Substitutions in an antibody Fv directed at YedF

The target was the sulfurtransferase-like selenium metabolism protein YedF, modelled with this sequence: MTKTTVILHSESLGRGSDELGKSMTGAFLLKLWGSDRKPDTIIFYNSAVHLLTEKSSVLDSLTGLSKAGVDLVACQKCIGYYELEKKVVIGRIVEMQEIVGILMKSDKVITP

Starting Fv, numbered sequentially along each chain: VH: QVELVQSGAEVKKPGESLKISCKGSGYTFTDYAIGWVRQAPGKGLEWMGIIDPPLSRIRYSPSFQGQVTISADKSISTAYLQWSSLKASDTAMYYCARIPDFFEPYEFDYWGQGTLVTVSS VL: DIALTQPASVSGSPGQSITISCTGTSSDGERFSSVSWYQQHPGKAPKLMIYEDSNRPSGVSNRFSGSKSGNTASLTISGLQAEDEADYYCSSTLLRSMILVFGGGTKLTVL

Predicted structure:
């Protein structure tokens, strides 16, 4: 079985309009949830950790992905920087050492 | 070489104020966080708090929030721990220790020699 | 309900190997970070012996090794020497709340 990891390094896919990029993130996660082929892990870096908070518009998609067995992994350093410790409601918070381990064991890493 | 040198032992009475210091040398002070650790006589180690000098961010242990003030003066590579009104229960050894990353505070890699604070009437 | 539990004491003879355990308990199942281990001789400051579960800082003997399985970390000291007699503390950080926790400490006696 190929180990596939998706990295989201921002709330917004691509560079350009923030509004469009956030809409693209929502569409991506929704279509990924509906896909027959899902990654083993999604890693959330930098501003992407905001997607894991209680006010996030993508929580339904993330909950569905988690229930389908996708490991949602959040960068603790990023959560600490943005002061989101009390606002994160989904995923598991990990240190950078574990993130490196996941990436080095992955057969395919996708950065949308 | 990395070194953390703390101010000398203090003998105080209840109600007095105190500020103890921890001076770092042999490294770039602002690249590292500084933590404070208490050890009461014959007891274990207790984390008190951590400061990130470049951002002036401070995180206190819930047990010590409001009980002490942690600060730093990066111009002289020095961190501080202070009390506005000491209690007899503050009698302990106080260590400063260096932490490689304020946001991933998982280890204390270098320790000061300790400052013994004795508070008695 | 947040604790790192260590045995109060452990003993061994020179040349033996011993293991000190450190088991994490948290109230809502909050996960702990990687574990660090400290050696403290009487009247001295603690010294970092192991970080990130199993890494040794420069200058620490390879007789000291660390491992972690589940919520239990272990410090193993092989080839015990008299100078290993000290107090040993584990430490870890709650990954959500960022509260640093020390274990209660283990007194190692070399007989």
């Amino acid at each position: 079985m190929t180990k596939t990891t998706v990295i989201l390094h921002s709330e917004s896919l691509g560079r350009g309009s923030d509004e469009l990029g956030k809409s693209m993130t929502g569409a991506f996660l929704l279509k990924l949830w509906g896909s027959d082929r899902k990654p083993d892990t999604i890693i959330f870096y930098n501003s992407a950790v905001h997607l894991l908070t209680e006010k996030s518009s993508v929580l339904d998609s993330l909950t569905g992905l988690s229930k389908a067995g996708v490991d949602l992994v959040a960068c603790q350093k990023c959560i600490g920087y943005y002061e989101l410790e009390k606002k994160v409601v989904i995923g598991r918070i990990v240190e950078m050492q574990e993130i490196v381990g996941i990436l080095m064991k992955s057969d395919k890493v996708i950065t949308p | 070489q990395v070194e953390l040198v703390q101010s000398g032992a203090e003998v105080k009475k209840p109600g007095e104020s105190l500020k103890i210091s921890c001076k770092g040398s042999g490294y770039t002070f602002t690249d590292y966080a500084i933590g404070w650790v208490r050890q009461a006589p014959g007891k274990g180690l207790e984390w008190m708090g951590i400061i990130d000098p470049p951002l002036s961010r401070i995180r206190y242990s819930p047990s010590f929030q409001g009980q002490v003030t942690i600060s730093a003066d990066k111009s002289i590579s020095t961190a501080y721990l202070q009390w506005s009104s000491l209690k007899a229960s503050d009698t302990a050894m106080y260590y400063c220790a260096r932490i490689p990353d304020f946001f991933e505070p998982y280890e204390f890699d270098y320790w000061g020699q300790g400052t013994l604070v004795t508070v008695s009437s | 309900d947040i604790a790192l539990t260590q045995p109060a004491s452990v003993s061994g003879s020179p040349g033996q190997s011993i293991t000190i355990s450190c088991t994490g308990t948290s109230s809502d199942g909050e996960r702990f970070s990687s574990v660090s281990w400290y050696q403290q001789h009487p009247g001295k400051a603690p010294k970092l012996m192991i970080y990130e579960d199993s890494n040794r800082p420069s200058g620490v003997s390879n007789r000291f090794s660390g491992s972690k399985s589940g919520n239990t970390a272990s410090l193993t000291i092989s080839g015990l020497q008299a100078e290993d007699e000290a107090d040993y503390y584990c430490s870890s950080t709650l990954l959500r709340s960022m509260i640093l926790v020390f274990g209660g400490g283990t007194k190692l006696t070399v007989l």

Nothing was measured experimentally, and all structures and effects on binding described here are computational predictions.

(1) VL L95N, in CDR-L3, was predicted to bind far worse than the starting design. The leucine had rested against target Q76 and I93 while its backbone hydrogen-bonded to Q76. With asparagine, the Fv could not be placed reliably on the target. Since asparagine offers the same backbone groups, the loss probably arose from exchanging a nonpolar side chain for a polar amide.

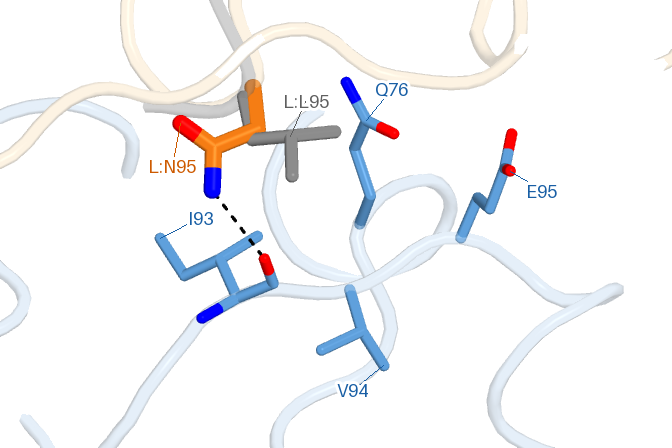
VL L95N, with the old side chain in gray, the new one in orange and target Q76, I93, V94 and E95 in blue. In every panel, a dashed line is a polar contact in that particular model; some don't hold up in repeat predictions, and the text doesn't count them.

(2) VH F103M, in CDR-H3, scored far below the starting design. The phenyl ring had lain against K77, G80 and Y81 on a target helix, whereas the methionine variant had no dependable binding mode. Glycine leaves a shallow opening on a helix surface, which a flat ring may cover better than a flexible chain.

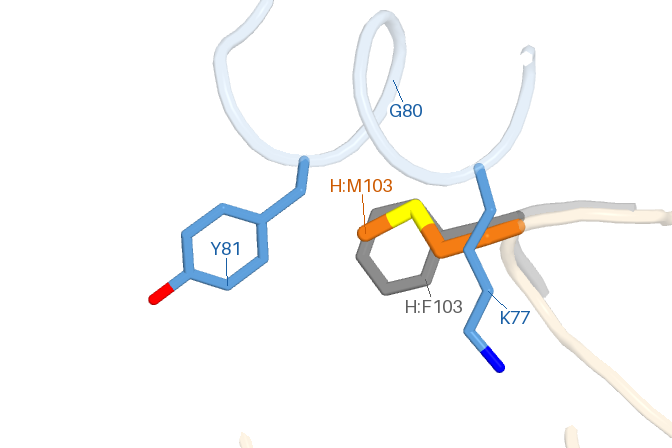
VH F103M beside target K77, G80 and Y81.

(3) VL M98Y, in CDR-L3, was predicted to strengthen binding, and this variant became the current lead. Methionine had only grazed target Q76, G80 and E85. Tyrosine packed against these residues and hydrogen-bonded to the Q76 backbone, and VH E104 gained contact with target M96. The broad, rigid ring probably filled space that methionine had occupied loosely.

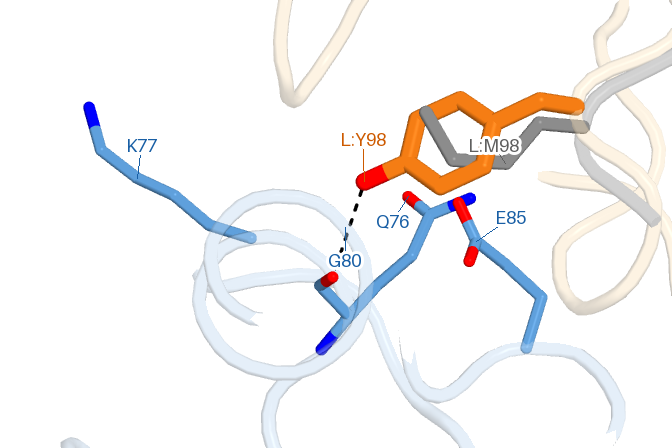
VL M98Y beside target Q76, K77, G80 and E85.

(4) The calculation strongly disfavored VL R96T, in CDR-L3, relative to the current lead. Arginine had hydrogen-bonded to the backbone of target E85 and V88 and leaned on I93. No reliable complex emerged with threonine, which is presumably too short to reach those backbone carbonyls in the target loop.

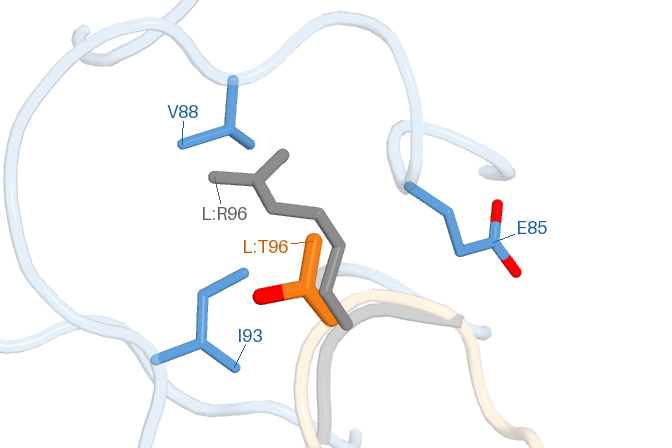
VL R96T with target E85, V88 and I93.

(5) VH R57Q, in CDR-H2, was predicted to be very harmful. The arginine had formed a salt bridge with target E83, hydrogen-bonded to the backbone of G80 and Y81, and packed against Y81. Glutamine left the placement of the Fv uncertain. It can donate hydrogen bonds, but lacks the reach and positive charge that this site appeared to need.

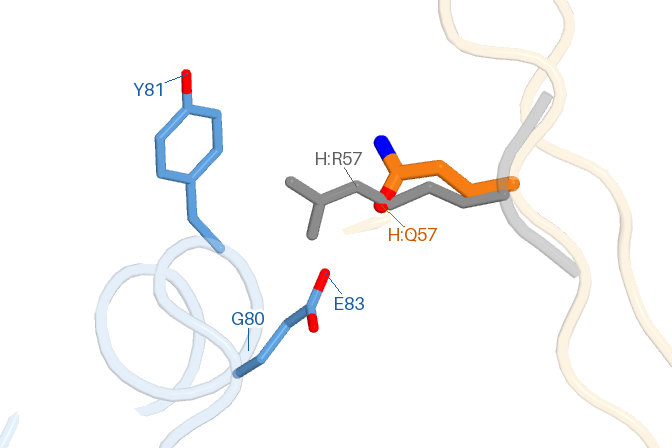
VH R57Q, superimposed on the earlier design's pose, with target G80, Y81 and E83.

(6) With VH F103W, the Fv was predicted to bind much worse than the current lead. Tryptophan lay against target K77, G80 and Y81, as phenylalanine had, so the contacts did not explain the loss. The larger indole may have fitted this stretch of helix less comfortably.

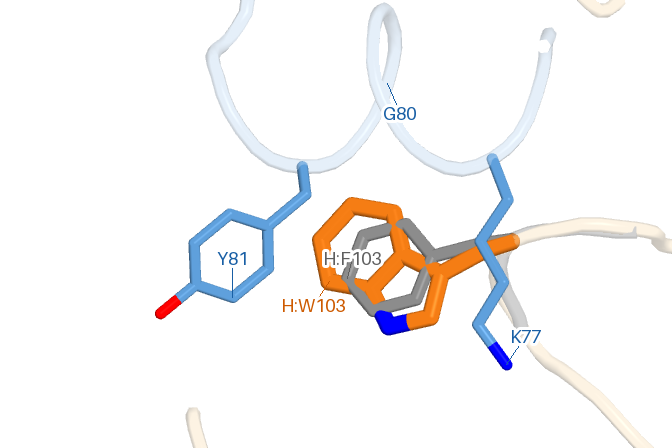
VH F103W beside target K77, G80 and Y81.

(7) VH F108L, in CDR-H3, scored above the current lead and was carried forward together with VL M98Y. Neither phenylalanine nor leucine touched the target consistently, but contacts shifted elsewhere. New packing appeared between VH R57 and target E83, VH P105 and target E95, and VL R96 and target E85. Meanwhile, VH E104 stopped packing against target K77 and M96, and VH Y106 lost its hydrogen bond to target Q76. The benefit was probably indirect, with the smaller residue at the base of CDR-H3 letting the loops settle differently.

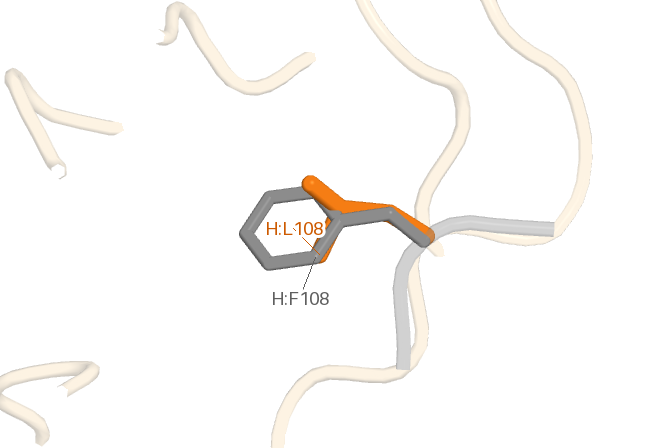
VH F108L, with no target residue near enough to be drawn.

(8) VL Y98G was predicted to weaken binding greatly relative to the new lead. It removed the ring that had covered target Q76, G80 and E85, along with the hydrogen bond to the Q76 backbone, and no well-defined complex was obtained. Glycine may also have made CDR-L3 more flexible.

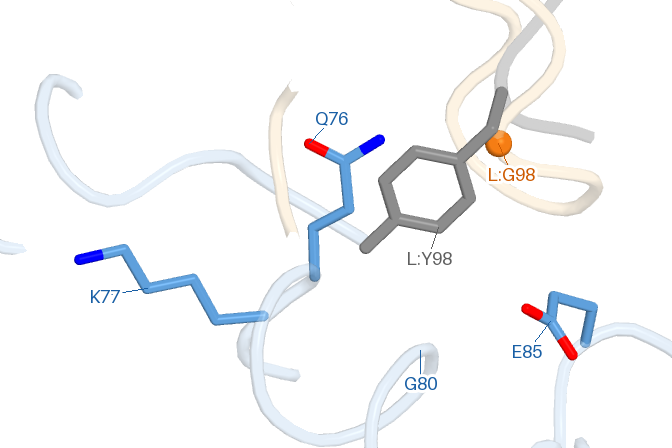
VL Y98G with target Q76, K77, G80 and E85.

(9) VH F103M, now made in the lead carrying VL M98Y/VH F108L, was again strongly disfavored by the calculation. This time methionine kept the packing against target K77, G80 and Y81. However, VH R57 lost its salt bridge to target E83 and its hydrogen bond to the Y81 backbone, and VH E104 lost its bond to the backbone of target M96. The phenyl ring may therefore have helped to position the surrounding polar contacts.

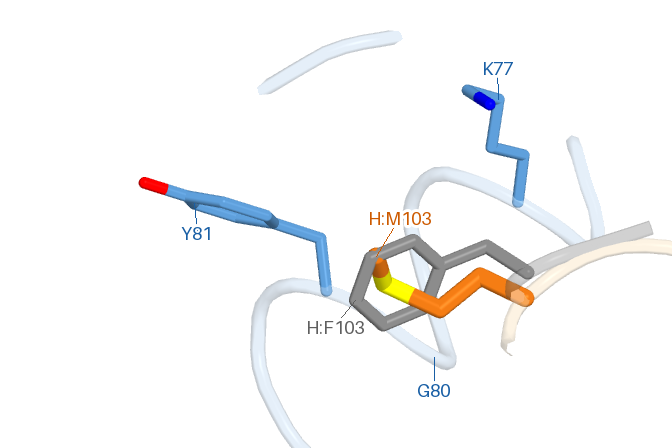
VH F103M with target K77, G80 and Y81.

(10) VH F103S scored far below the current lead. Where phenylalanine had spanned target K77, G80 and Y81, serine gave no trustworthy bound structure. Its small, polar side chain probably could not replace the nonpolar surface of the ring.

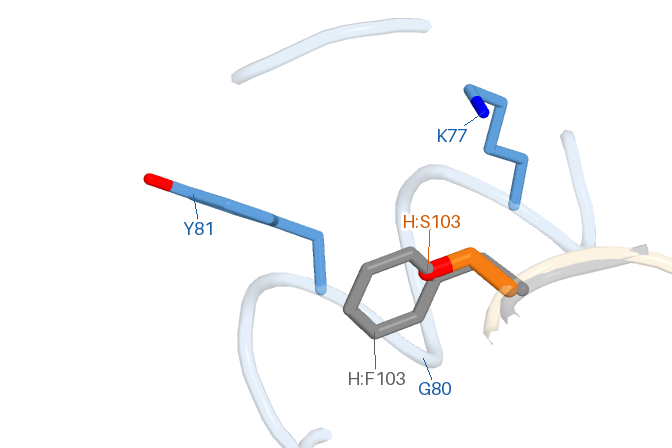
VH F103S, overlaid on the earlier design's pose, with target K77, G80 and Y81.

(11) VL Y98D was predicted to bind far worse. Tyrosine had bonded to the backbone of target Q76 and packed against Q76, G80 and E85, but the aspartate variant could not be positioned with confidence. Besides removing the ring, the substitution may have brought a negative charge unfavorably close to target E85.

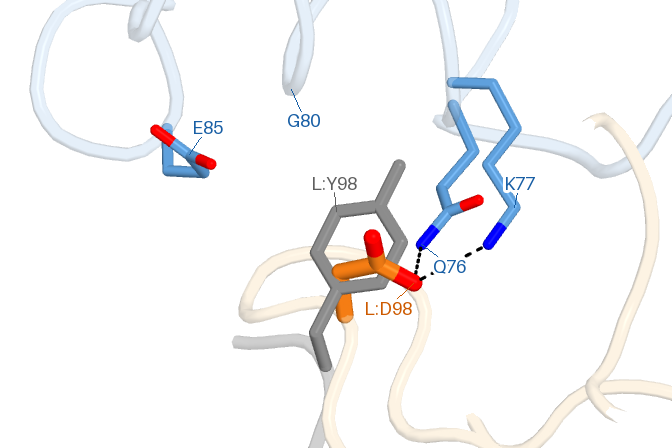
VL Y98D beside target Q76, K77, G80 and E85.

(12) VL Y98F was predicted to be harmless, scoring about level with the current lead, which kept its tyrosine. Phenylalanine preserved the packing against target Q76, G80 and E85 without the hydrogen bond to the Q76 backbone. VH E104 also lost its bond to the backbone of target M96. The comparison suggested that the ring supplied most of tyrosine's benefit and that the hydroxyl added little.

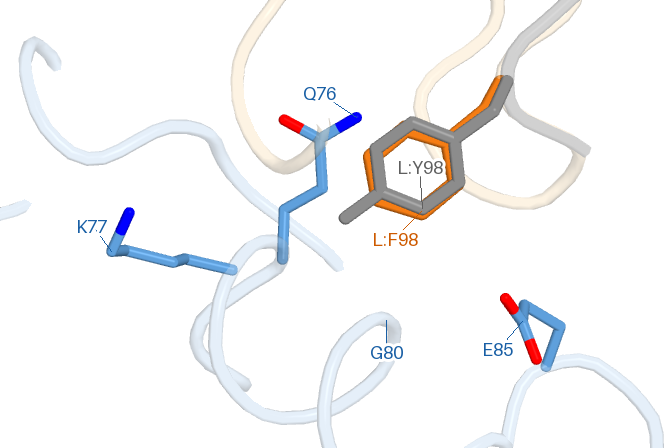
VL Y98F with target Q76, K77, G80 and E85.

(13) The calculation disfavored VH F103Y. The ring still lay against target K77, G80 and Y81, and VH Y106 gained a hydrogen bond to target Q76 and packing against Q76 and E95. In exchange, VH R57 lost its bond to the backbone of target G80, while VH P105 and VL E52 no longer packed against target E95 and Q97, respectively. Accommodating the added hydroxyl may have shifted the Fv into a less favorable position.

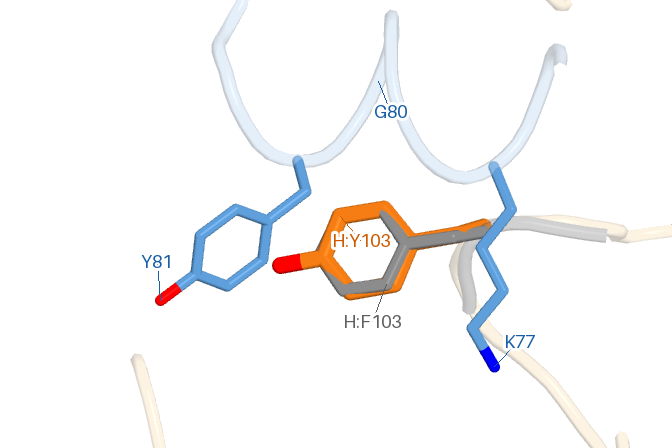
VH F103Y beside target K77, G80 and Y81.

(14) VL Y98T was predicted to weaken binding. Threonine hydrogen-bonded to target Q76 but lacked tyrosine's packing against Q76, G80 and E85. A polar contact alone apparently could not make up for the surface left uncovered.

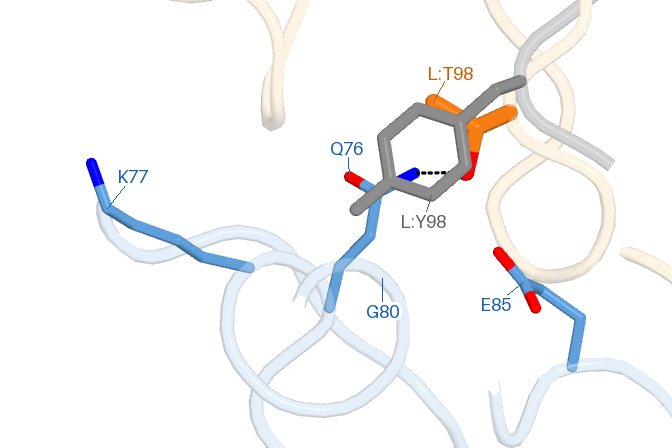
VL Y98T with target Q76, K77, G80 and E85.

(15) The VL Y98R variant scored below the current lead. Arginine stayed against target Q76 and formed a salt bridge with E85, but gave up the packing against G80 and E85 and the bond to the Q76 backbone. VH R57 also ceased to pack against target E83. Pairing charges seemed to be worth less here than a well-seated ring.

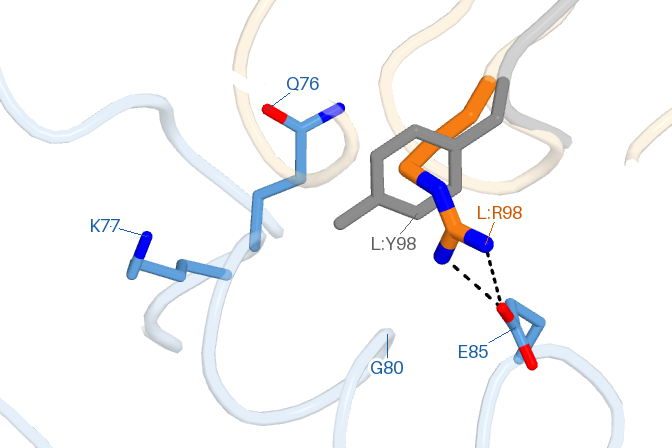
VL Y98R beside target Q76, K77, G80 and E85.

(16) VL L95I was predicted to be harmful. In the current lead, the leucine's steady contact was limited to a hydrogen bond from its backbone to target Q76. Isoleucine kept this bond and added packing against target Q76 and I93, so the contacts did not account for the result. Branching next to the backbone may have strained CDR-L3.

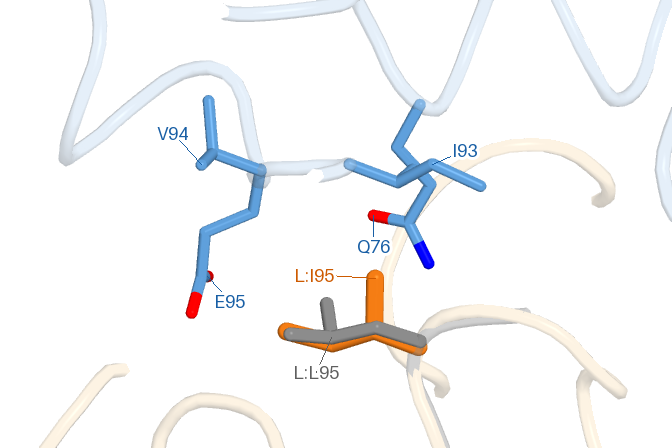
VL L95I with target Q76, I93, V94 and E95.

(17) VL Y98W was predicted to bind worse than the current lead. Tryptophan covered target Q76, G80 and E85 but made no hydrogen bond to the Q76 backbone. VL L95 gained packing against target Q76, whereas VH E104 lost its bond to the backbone of target M96 and VL E52 its packing against target Q97. Because the phenylalanine variant had tolerated losing the same hydrogen bonds, the bulk of the indole was the likelier cause.

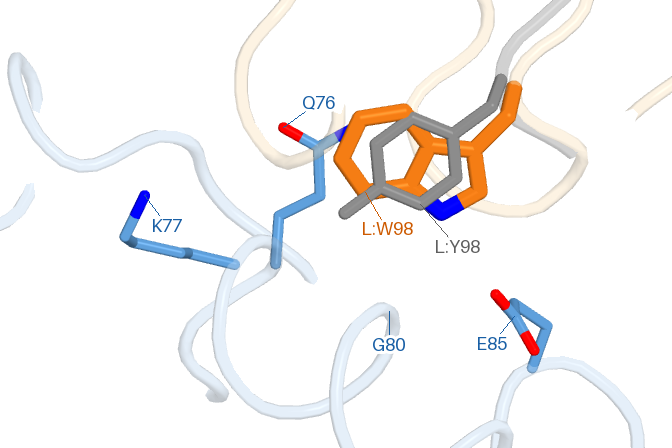
VL Y98W beside target Q76, K77, G80 and E85.

The best design overall was VL M98Y/VH F108L, which had a confidently modelled interface and was predicted to bind far better than the starting Fv. Its sequence was: VH: QVELVQSGAEVKKPGESLKISCKGSGYTFTDYAIGWVRQAPGKGLEWMGIIDPPLSRIRYSPSFQGQVTISADKSISTAYLQWSSLKASDTAMYYCARIPDFFEPYELDYWGQGTLVTVSS VL: DIALTQPASVSGSPGQSITISCTGTSSDGERFSSVSWYQQHPGKAPKLMIYEDSNRPSGVSNRFSGSKSGNTASLTISGLQAEDEADYYCSSTLLRSYILVFGGGTKLTVL

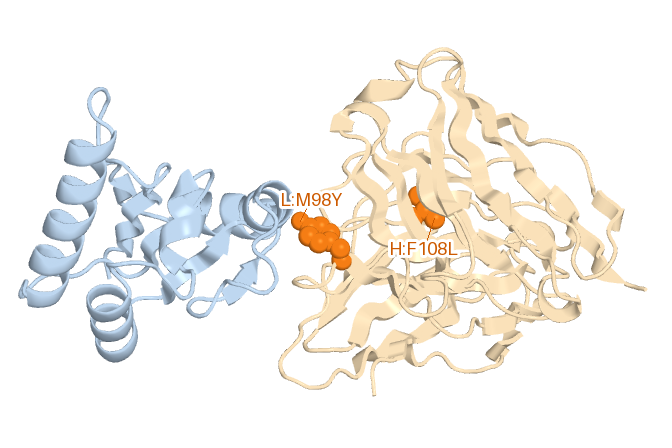
The final complex, with the target in pale blue, the Fv in pale orange and the side chains changed by VL M98Y/VH F108L as orange spheres.

The predictions favored a binder that laid six-membered aromatic rings against the target helix around G80. At VH 103, facing target K77, G80 and Y81, phenylalanine scored above tyrosine and far above tryptophan, methionine and serine. At VL 98, facing target Q76, G80 and E85, tyrosine and phenylalanine served about equally. Methionine, threonine, arginine and tryptophan were less favored there, and glycine and aspartate much less.

Around these rings, the predictions favored long, positively charged hydrogen-bond donors. VH R57 engaged target E83 and the backbone of G80 and Y81, and VL R96 reached the backbone of target E85 and V88. Leucine was preferred to isoleucine and especially asparagine at VL 95, and to phenylalanine at VH 108, away from direct contact.

The final model also contained salt bridges from VH R59 to target E85 and from VH D101 to target K77. Target I93, E95, M96 and Q97 received hydrogen bonds from, or donated them to, VL R31, VL S34, VH E104 and VL E52, respectively, and VH P105 rested on target E95. These Fv positions were not varied, so their importance remained untested. At the contact positions that were varied, the predictions argued against removing or enlarging the rings, trading ring packing for a hydrogen bond or salt bridge, replacing the CDR-L3 leucine with a polar or beta-branched residue, and exchanging the arginines for shorter, neutral side chains.